# Designing a two-helix minibinder against a mixed-charge patch on a Nocardioides PNPOx-family protein

The target is a pyridoxamine 5'-phosphate oxidase family protein from Nocardioides, and the site in question is chemically awkward. A loop carrying D27, R28, G29 and R30 sits near a second acidic and basic pair, R52 and D53. Beside them, a helix offers D58 along with the greasy trio A61, M62 and F63. A binder therefore has to satisfy charges of both signs while also covering an oily patch, all with a small surface of its own.

Target sequence: MPTLTSMSSSECWQQLGERGVGRIGFDRGRGPRIHPVDYAVHDRRIYVRTSRDSELADFVAMFGDGALVSFEVDQVTDVTDGRWSVLIAARIDTPPTDGEEAALEQPTPTPSGHRGFLVRLSPVEVTGRRLVEVPRGVTSRSTGGSS

The starting binder is an 86-residue minibinder that uses two helices at the interface.

Starting binder sequence: MRRERREEREERREEREEIRKKVRRYLRLIRELAEQYHPGISRETLSEIVRAAKRAMRFIVSAGFEGLPEVKEVQRQIDELEEHLR

Modelled complex:
Amino acid sequence: MPTLTSMSSSECWQQLGERGVGRIGFDRGRGPRIHPVDYAVHDRRIYVRTSRDSELADFVAMFGDGALVSFEVDQVTDVTDGRWSVLIAARIDTPPTDGEEAALEQPTPTPSGHRGFLVRLSPVEVTGRRLVEVPRGVTSRSTGGSS
Amino acid sequence: MRRERREEREERREEREEIRKKVRRYLRLIRELAEQYHPGISRETLSEIVRAAKRAMRFIVSAGFEGLPEVKEVQRQIDELEEHLR
Repeated sequence: MPTLTSMSSSECWQQLGERGVGRIGFDRGRGPRIHPVDYAVHDRRIYVRTSRDSELADFVAMFGDGALVSFEVDQVTDVTDGRWSVLIAARIDTPPTDGEEAALEQPTPTPSGHRGFLVRLSPVEVTGRRLVEVPRGVTSRSTGGSS
Repeated sequence: MRRERREEREERREEREEIRKKVRRYLRLIRELAEQYHPGISRETLSEIVRAAKRAMRFIVSAGFEGLPEVKEVQRQIDELEEHLR
């Protein structure tokens, strides 16, 4: 019987790792939009690269500095340490320098004039939950010594 | 000698096409924001909608598209929304 437990902030960041796939939620005034995104983590901030033509890029351009977004990562497969989810409320902005971009991403050749659009999520609240299976042990005295 | 010039010309053409696509996209987004208006809308939500619409329009104007009839129509829609904030 699984038990739902809260995750500490440190556990949440451990589960996110350095990179992964998550979901970002944002609202342009017509209700939430949710998009899958590849992310990288640096100094407990989340970095997402998207195209300059994405809805996310439009959101940042229109709603601007410090707009609130939601970011979520989970593991729904019950093959390891159970299932977990991390939800982060964050403020989104465009990071200040290409230097941070270079430090977080391997340089890649791109056609002249074409560059991705990098956004940074600065967390306001980090919450996580984990379903932990109660161990089902084999109760044996292991008293094979009579054998 | 000027294979770079041809390549630069194609890049400029592609960039201008991308700008035009973004202008059309922003016009749609502004119209969608305007559609959210109803008499019961909160003043906070309406203010955010107007601010976002104005930011998108500033891009359209800076890209040089202010003179298009569809842009002028959308500008009127923004103005009408803003009047509801008074």

In the starting model, helix 1 of the binder did most of the work. Binder R25 formed a salt bridge with target D58 and lay against D53, while Y26 touched D58 and L29 covered D58 and M62. Further along, E32 contacted R30, E35 formed a salt bridge with R30, and Q36 hydrogen-bonded to the backbone of G29. From helix 2, A52 sat on M62 and F63, A56 touched M62, and R55 hydrogen-bonded to the backbone of M62.

Everything here, structures and binding outcomes alike, was computed by a model; nothing was measured at the bench. Each candidate below is compared with the incumbent, meaning the best design up to that point.

## R25Q + E35L

According to the prediction, the R25Q + E35L variant bound the target worse than the incumbent, so the starting design stayed in place. Both changes were on helix 1 of the binder. R25 had paired with target D58 and E35 with target R30, and in the variant neither new side chain could be placed reliably. A likely reason is charge: glutamine and leucine are both neutral, so neither can replace a salt bridge. The two losses came together, so their shares can't be separated.

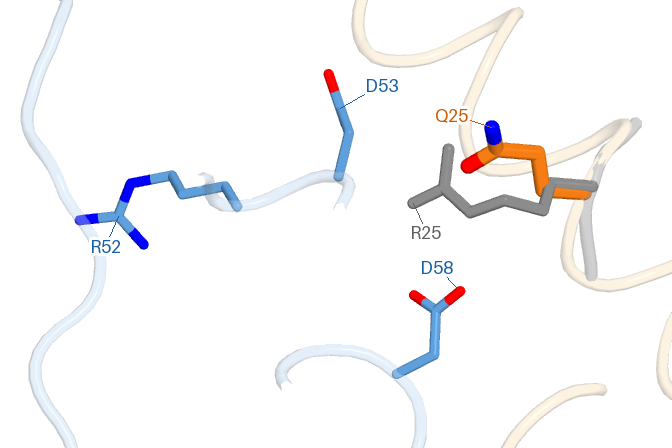
Close-up of R25Q laid onto the earlier design's pose, with the old side chain in gray, the new one in orange and target residues R52, D53 and D58 in blue. These views use one predicted model apiece and draw its polar contacts as dashes; only those that persist from model to model count as bonds in the text.

## V23A + E48Q

With V23A + E48Q in place, predicted binding rose, and this candidate became the incumbent. The contacts don't explain why. Position 23, on helix 1, had no lasting contact with the target as valine and none as alanine. Position 48, on helix 2, only grazed target F63, both as glutamate and as glutamine. Both changes were carried forward, with no way to say which one mattered.

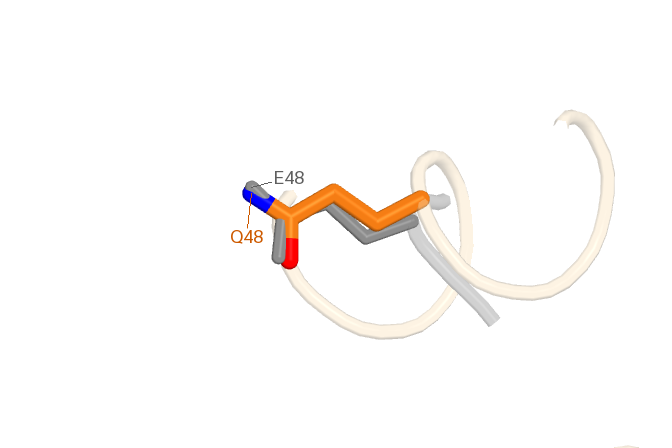
Close-up of E48Q, where no target residue is close enough to be drawn.

## L33Y + R55Q

Versus the incumbent, L33Y + R55Q was predicted to bind far worse, and it was dropped. Binder L33, on helix 1, had been lying against target M62. Binder R55, on helix 2, had touched the same methionine and hydrogen-bonded to its backbone. The model couldn't settle on a trustworthy arrangement for the variant, so there are no new contacts to compare. One inference is that tyrosine, bulkier and more polar than leucine, suited the spot by M62 less well, but R55Q could equally be to blame.

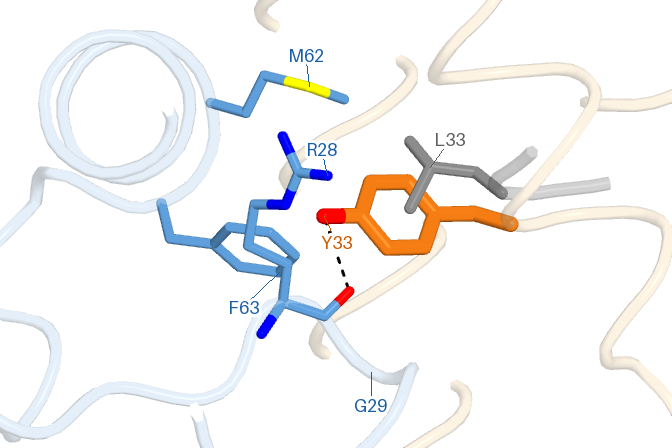
Close-up of L33Y with target residues R28, G29, M62 and F63.

## E32D + A52V

The predicted consequence of E32D + A52V for complex formation was a large loss, and the incumbent stood. Binder E32 had made only slight contact with target R28 and R30, and aspartate keeps its negative charge on a shorter side chain. On helix 2, A52 had been sitting on M62 and F63. The variant's interface was too uncertain to read. Valine is larger than alanine, so crowding at position 52 is a plausible reason, though the pair doesn't isolate it.

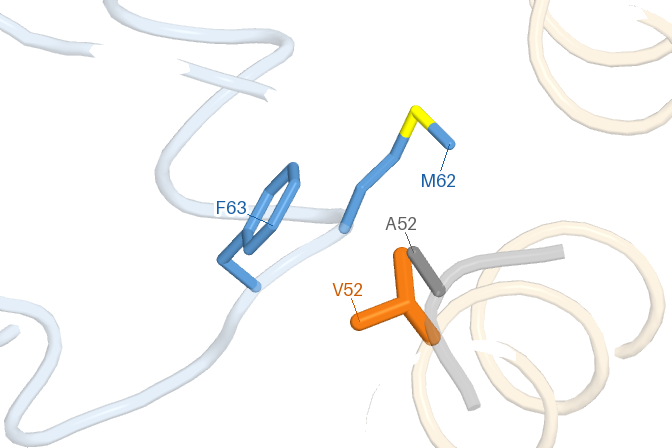
Close-up of A52V with target residues M62 and F63.

## Y26F + A56G

According to the prediction, the Y26F + A56G variant bound the target better than the incumbent, and it took over that role. On helix 1, Y26 had touched only target D58; F26 reached D58, A61 and M62. On helix 2, position 56 went from a real contact with M62 to a marginal one. Elsewhere, E32 gained R30, while R25 lost D53, L29 lost D58 and L33 lost M62. Phenylalanine lacks tyrosine's polar hydroxyl, which probably suits the greasy A61 and M62, although A56G may have contributed too.

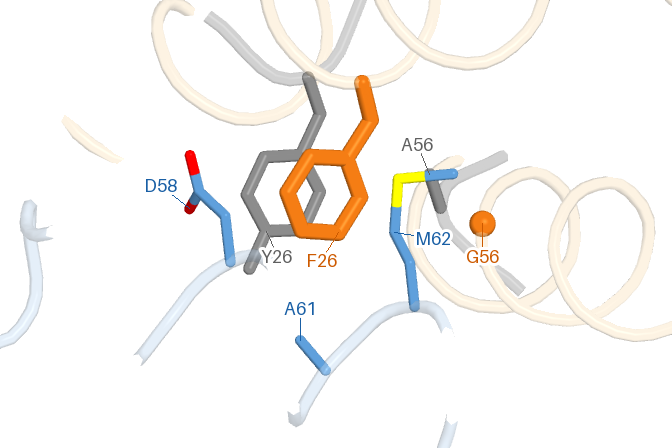
Close-up of Y26F and A56G with target residues D58, A61 and M62.

## E35R + R55M

With E35R + R55M in place, predicted binding fell sharply, and neither change was kept. In this incumbent, E35 had no lasting contact with the target, and R35 made none either. The visible difference was on helix 2. R55 had hydrogen-bonded to the backbone of target M62 and rested on M62 and G64, whereas M55 touched only M62. Methionine's side chain is a poor substitute for arginine in hydrogen bonding, which may account for part of the loss. The charge reversal at 35 can't be ruled out.

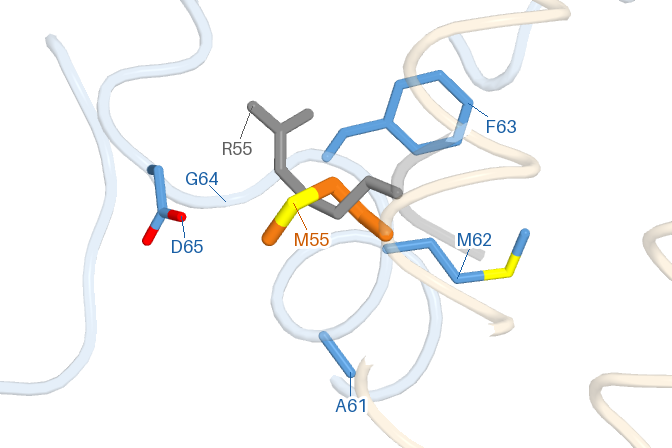
Close-up of R55M with target residues A61, M62, F63, G64 and D65.

## R25W + L29F + E32N

Versus the incumbent, R25W + L29F + E32N was predicted to bind far worse, and the incumbent held. All three positions are on helix 1. R25 had formed the salt bridge with target D58, L29 had covered M62, and E32 had rested on R30. No dependable interface came out for the variant. Tryptophan and asparagine are both neutral, so the loss of charges facing D58 and R30 is a reasonable suspect. With three changes at once, L29F's own effect is unknown.

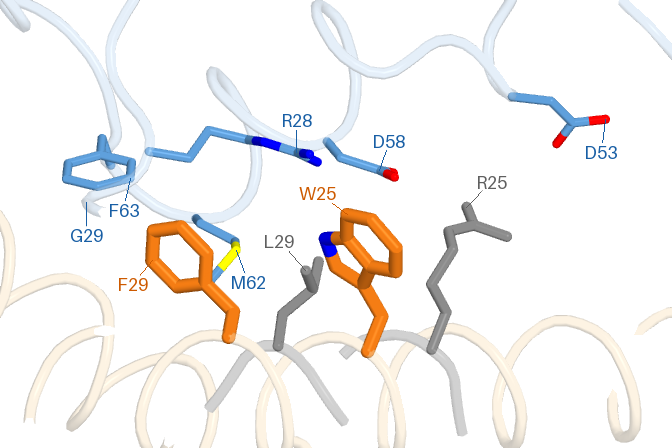
Close-up of L29F and R25W with target residues R28, G29, D53, D58, M62 and F63.

## R25K + A52L

The predicted consequence of R25K + A52L for complex formation was a large loss, so the incumbent was unchanged. Lysine keeps the positive charge that R25 had offered to target D58, so a simple loss of charge doesn't explain this one. A52 had been in contact with M62 and F63, and leucine is much larger than alanine, so a poor fit at 52 is the likelier inference. The variant's own contacts were too uncertain to confirm it.

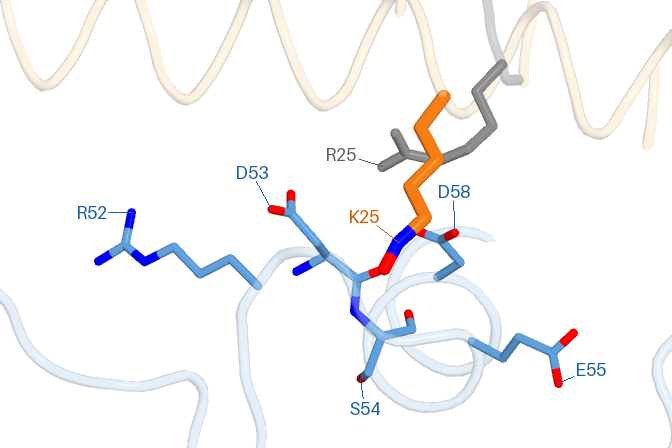
Close-up of R25K with target residues R52, D53, S54, E55 and D58.

## K22P + E32R

According to the prediction, the K22P + E32R variant bound the target far worse than the incumbent, and it was set aside. Binder K22 had only brushed target D58, while E32 had rested on R30. The model gave no reliable placement for either replacement. Arginine at 32 would bring a positive charge towards a positive residue, which is a likely cause. Still, helices generally tolerate proline poorly, so the share owed to E32R remains unknown.

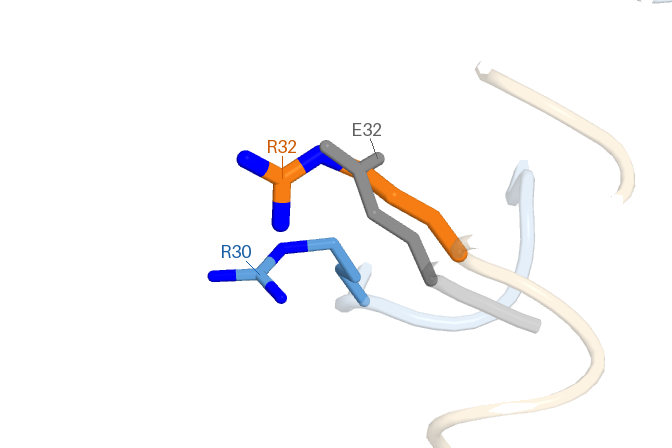
Close-up of E32R laid onto the earlier design's pose, with target residue R30.

## L29W + I49Y

With L29W + I49Y in place, predicted binding rose, and the candidate became the incumbent. On helix 1, L29 had touched only target M62. W29 spread over R28, D58, F59, M62 and F63, and its side chain hydrogen-bonded to the backbone of R28. On helix 2, I49 had made no lasting contact, whereas Y49 rested on G29 and F63. Binder E32 also gained a salt bridge with R28, and Q48 now lay against F63. The simplest inference is that two large aromatic side chains covered more of the target, but the pair doesn't show which counted for more.

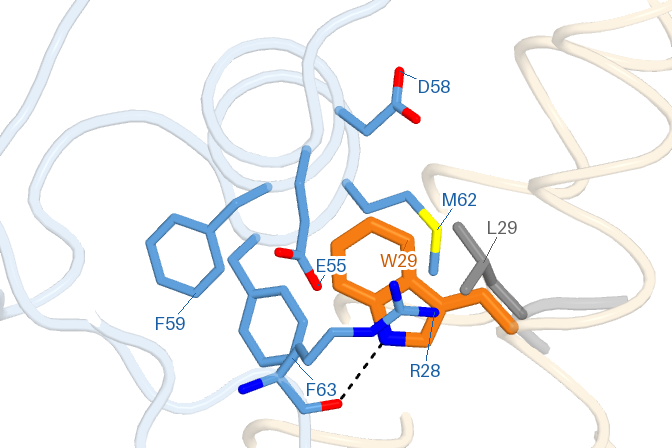
Close-up of L29W with target residues R28, E55, D58, F59, M62 and F63.

## W29I + Q36S + V50T

Versus the incumbent, W29I + Q36S + V50T was predicted to bind better, and all three changes were carried forward. Position 29 actually gave up contacts: I29 kept target R28, D58 and M62 but lost F59, F63 and the hydrogen bond. S36 still touched G29, as Q36 had, and position 50 had no lasting contact before or after. Elsewhere, L33 gained R28, E35 formed a salt bridge with R30, and A52 lost M62. The regained charge pair at E35 may have outweighed what tryptophan took with it, but the contacts don't settle the matter.

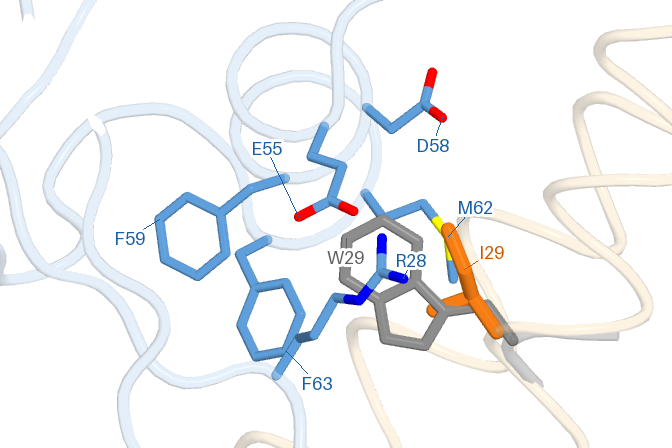
Close-up of W29I with target residues R28, E55, D58, F59, M62 and F63.

## E35Y + A53I

The predicted consequence of E35Y + A53I for complex formation was a loss, and the incumbent stayed. Binder E35 had held its salt bridge with target R30; Y35 made no lasting contact. On helix 2, A53's faint touch on M62 also disappeared with isoleucine. S36 gained a hydrogen bond to the backbone of G29, while L33 lost R28. Tyrosine is neutral and can't replace glutamate's salt bridge with arginine, which probably explains part of the drop.

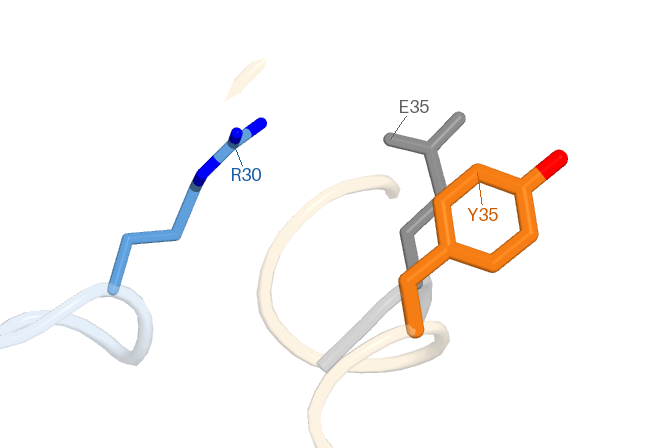
Close-up of E35Y with target residue R30.

## F26I + A52I

According to the prediction, the F26I + A52I variant bound the target far worse than the incumbent, so neither change was kept. Binder F26 had covered target D58, A61 and M62, and A52 had rested on F63. The variant's interface couldn't be modelled with any certainty. Isoleucine is greasy but not aromatic, so losing the ring at 26 may have hurt. The larger side chain at 52 is an equally open explanation.

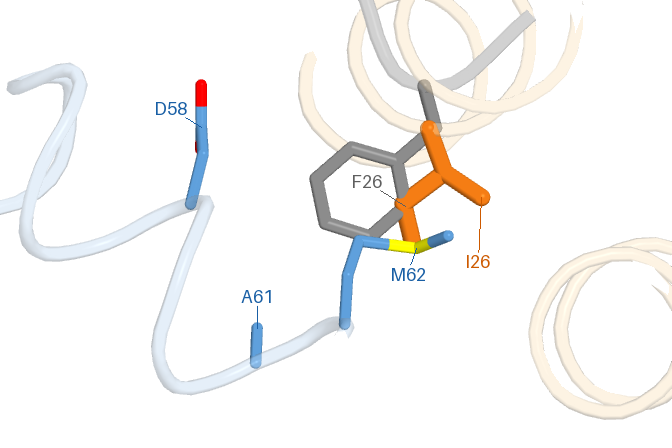
Close-up of F26I with target residues D58, A61 and M62.

## L33Q + Y49R + A52F

With L33Q + Y49R + A52F in place, predicted binding fell sharply, and the incumbent was retained. L33 had touched target R28 and F63, Y49 had rested on G29 and F63, and A52 had also met F63. All three positions therefore shared one phenylalanine, and none of the replacements could be placed reliably. Glutamine and arginine are far more polar than the residues they replaced, a poor match for F63, though A52F confounds the reading.

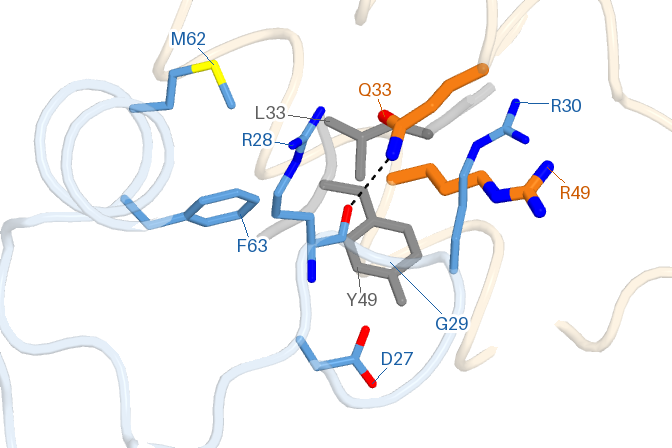
Close-up of L33Q and Y49R with target residues D27, R28, G29, R30, M62 and F63.

## Y49N + A52L

Versus the incumbent, Y49N + A52L was predicted to bind far worse, and it was discarded. Both positions are on helix 2, where Y49 had covered target G29 and F63 and A52 had rested on F63. Again, no trustworthy contacts emerged for the variant. Asparagine is small and polar, so it can't replace tyrosine's aromatic surface against F63. That is a likely contributor, with A52L as the other candidate cause.

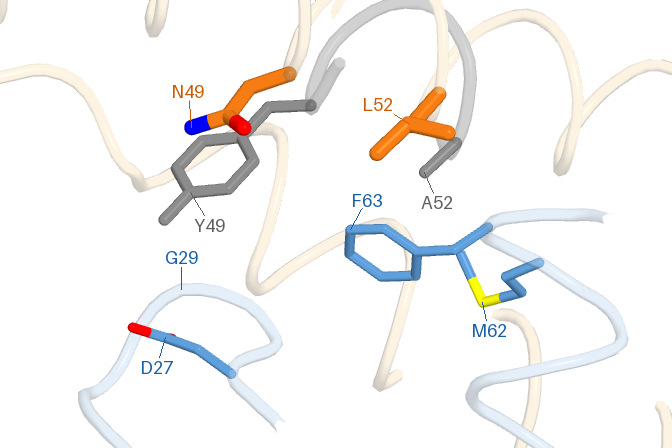
Close-up of A52L and Y49N laid onto the earlier design's pose, with target residues D27, G29, M62 and F63.

## I29D + A52G

The predicted consequence of I29D + A52G for complex formation was a large loss, and the incumbent stood. D29 did form a salt bridge with target R28 and still touched M62, but it lost D58. G52 only skimmed M62 and F63. R51 picked up a salt bridge with D65, while R25 lost D53, E35 lost its salt bridge with R30, and S36 lost G29. An acidic side chain is a poor match for a spot bordered by D58 and M62, which may be why the new charge pairs didn't compensate.

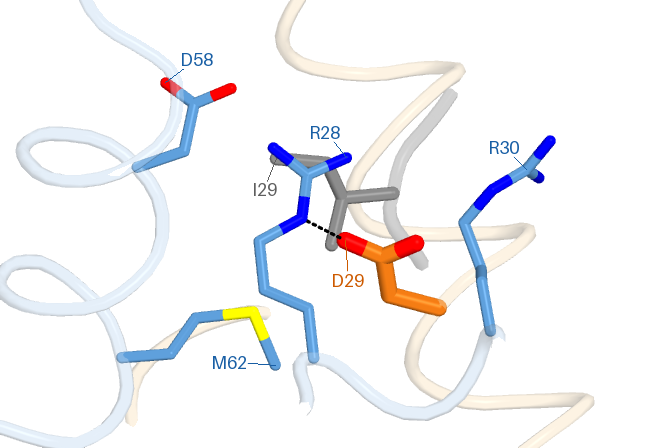
Close-up of I29D with target residues R28, R30, D58 and M62.

## I30V + E32R

According to the prediction, the I30V + E32R variant bound the target far worse than the incumbent, and it was rejected. Position 30 barely met target M62 as isoleucine or as valine, so it offers little explanation. R32 still lay against R30 but now sat close to R28, another positive charge. L33 lost R28 and S36 lost G29, while the strained approach of binder E18 to D53 eased. Like-charge repulsion at 32 is the natural inference, though I30V came along with it.

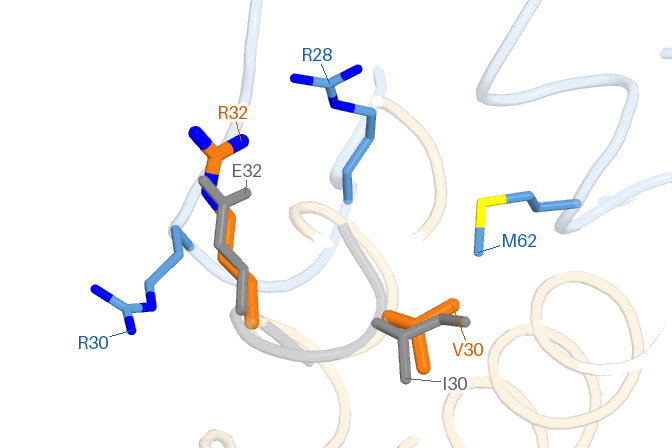
Close-up of E32R and I30V with target residues R28, R30 and M62.

## R25Y + I29V

With R25Y + I29V in place, predicted binding fell sharply, and the incumbent was left as it was. Y25 hydrogen-bonded to target R28 and still touched D58, but the salt bridge to D58 and the contact with D53 were gone. V29 kept only M62, losing R28 and D58. K22 stepped in with its own salt bridge to D58, A52 gained M62, and E18 no longer crowded D53. Those gains evidently didn't compensate; neutral tyrosine replacing a charged arginine is one probable reason, and the smaller valine may be another.

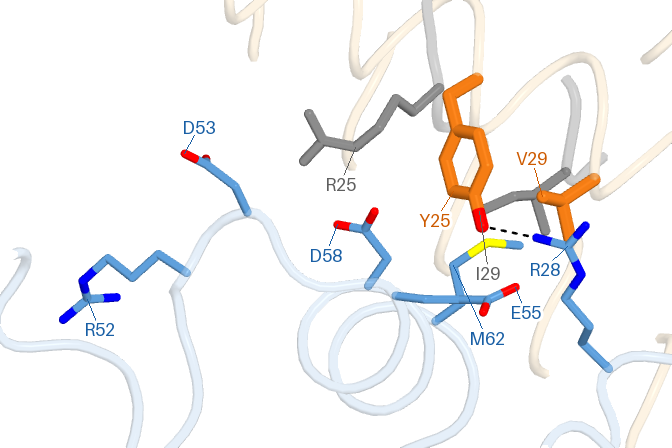
Close-up of R25Y and I29V with target residues R28, R52, D53, E55, D58 and M62.

## The best design overall

The best design was the incumbent set by W29I + Q36S + V50T. Relative to the start, it carries V23A, Y26F, L29I, Q36S, E48Q, I49Y, V50T and A56G, and it was predicted to bind far better than the starting binder.

Final binder sequence: MRRERREEREERREEREEIRKKARRFLRIIRELAESYHPGISRETLSQYTRAAKRGMRFIVSAGFEGLPEVKEVQRQIDELEEHLR

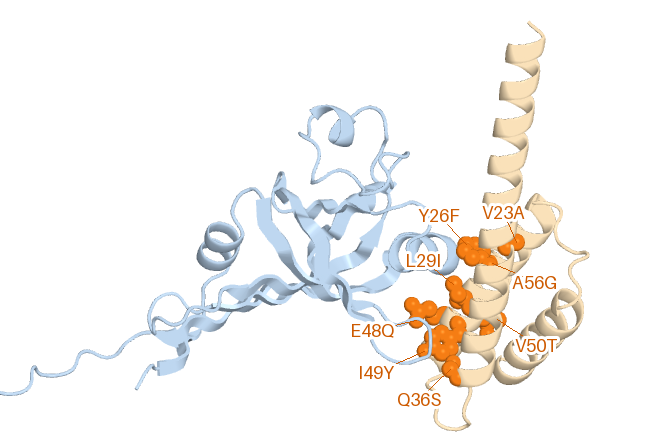
The whole final complex, with the target in pale blue, the binder in pale orange and the side chains that differ from the start shown as orange spheres.

## What this target wants from a binder

The predictions favor a charged frame around a greasy center. On helix 1, they favor arginine at 25, facing target D53 and D58; glutamine, tryptophan, lysine and tyrosine all ranked lower there. They favor glutamate at 32 and 35, facing R30. Aspartate, asparagine and arginine fared worse at 32, as did leucine, arginine and tyrosine at 35. Putting a positive charge near R28 and R30 looks like something to avoid.

For the greasy center, the predictions favor phenylalanine at 26 and leucine at 33, over D58, A61 and M62 and over R28 and F63 respectively. Position 29 wants a hydrophobic side chain, but more contact wasn't always better: tryptophan improved on leucine, then isoleucine improved on tryptophan. At 36, a small serine was enough beside G29.

On helix 2, tyrosine at 49 is favored against G29 and F63, and arginine at 55 against M62 and G64. Alanine at 52 is the safest choice, since valine, leucine, isoleucine, phenylalanine and glycine all appeared in candidates that ranked far worse.

The caveat is that every candidate combined at least two changes, so each of these preferences is a pattern across combinations, not an isolated effect. One flaw also remains in the final model: binder E18 sits close to target D53, negative against negative.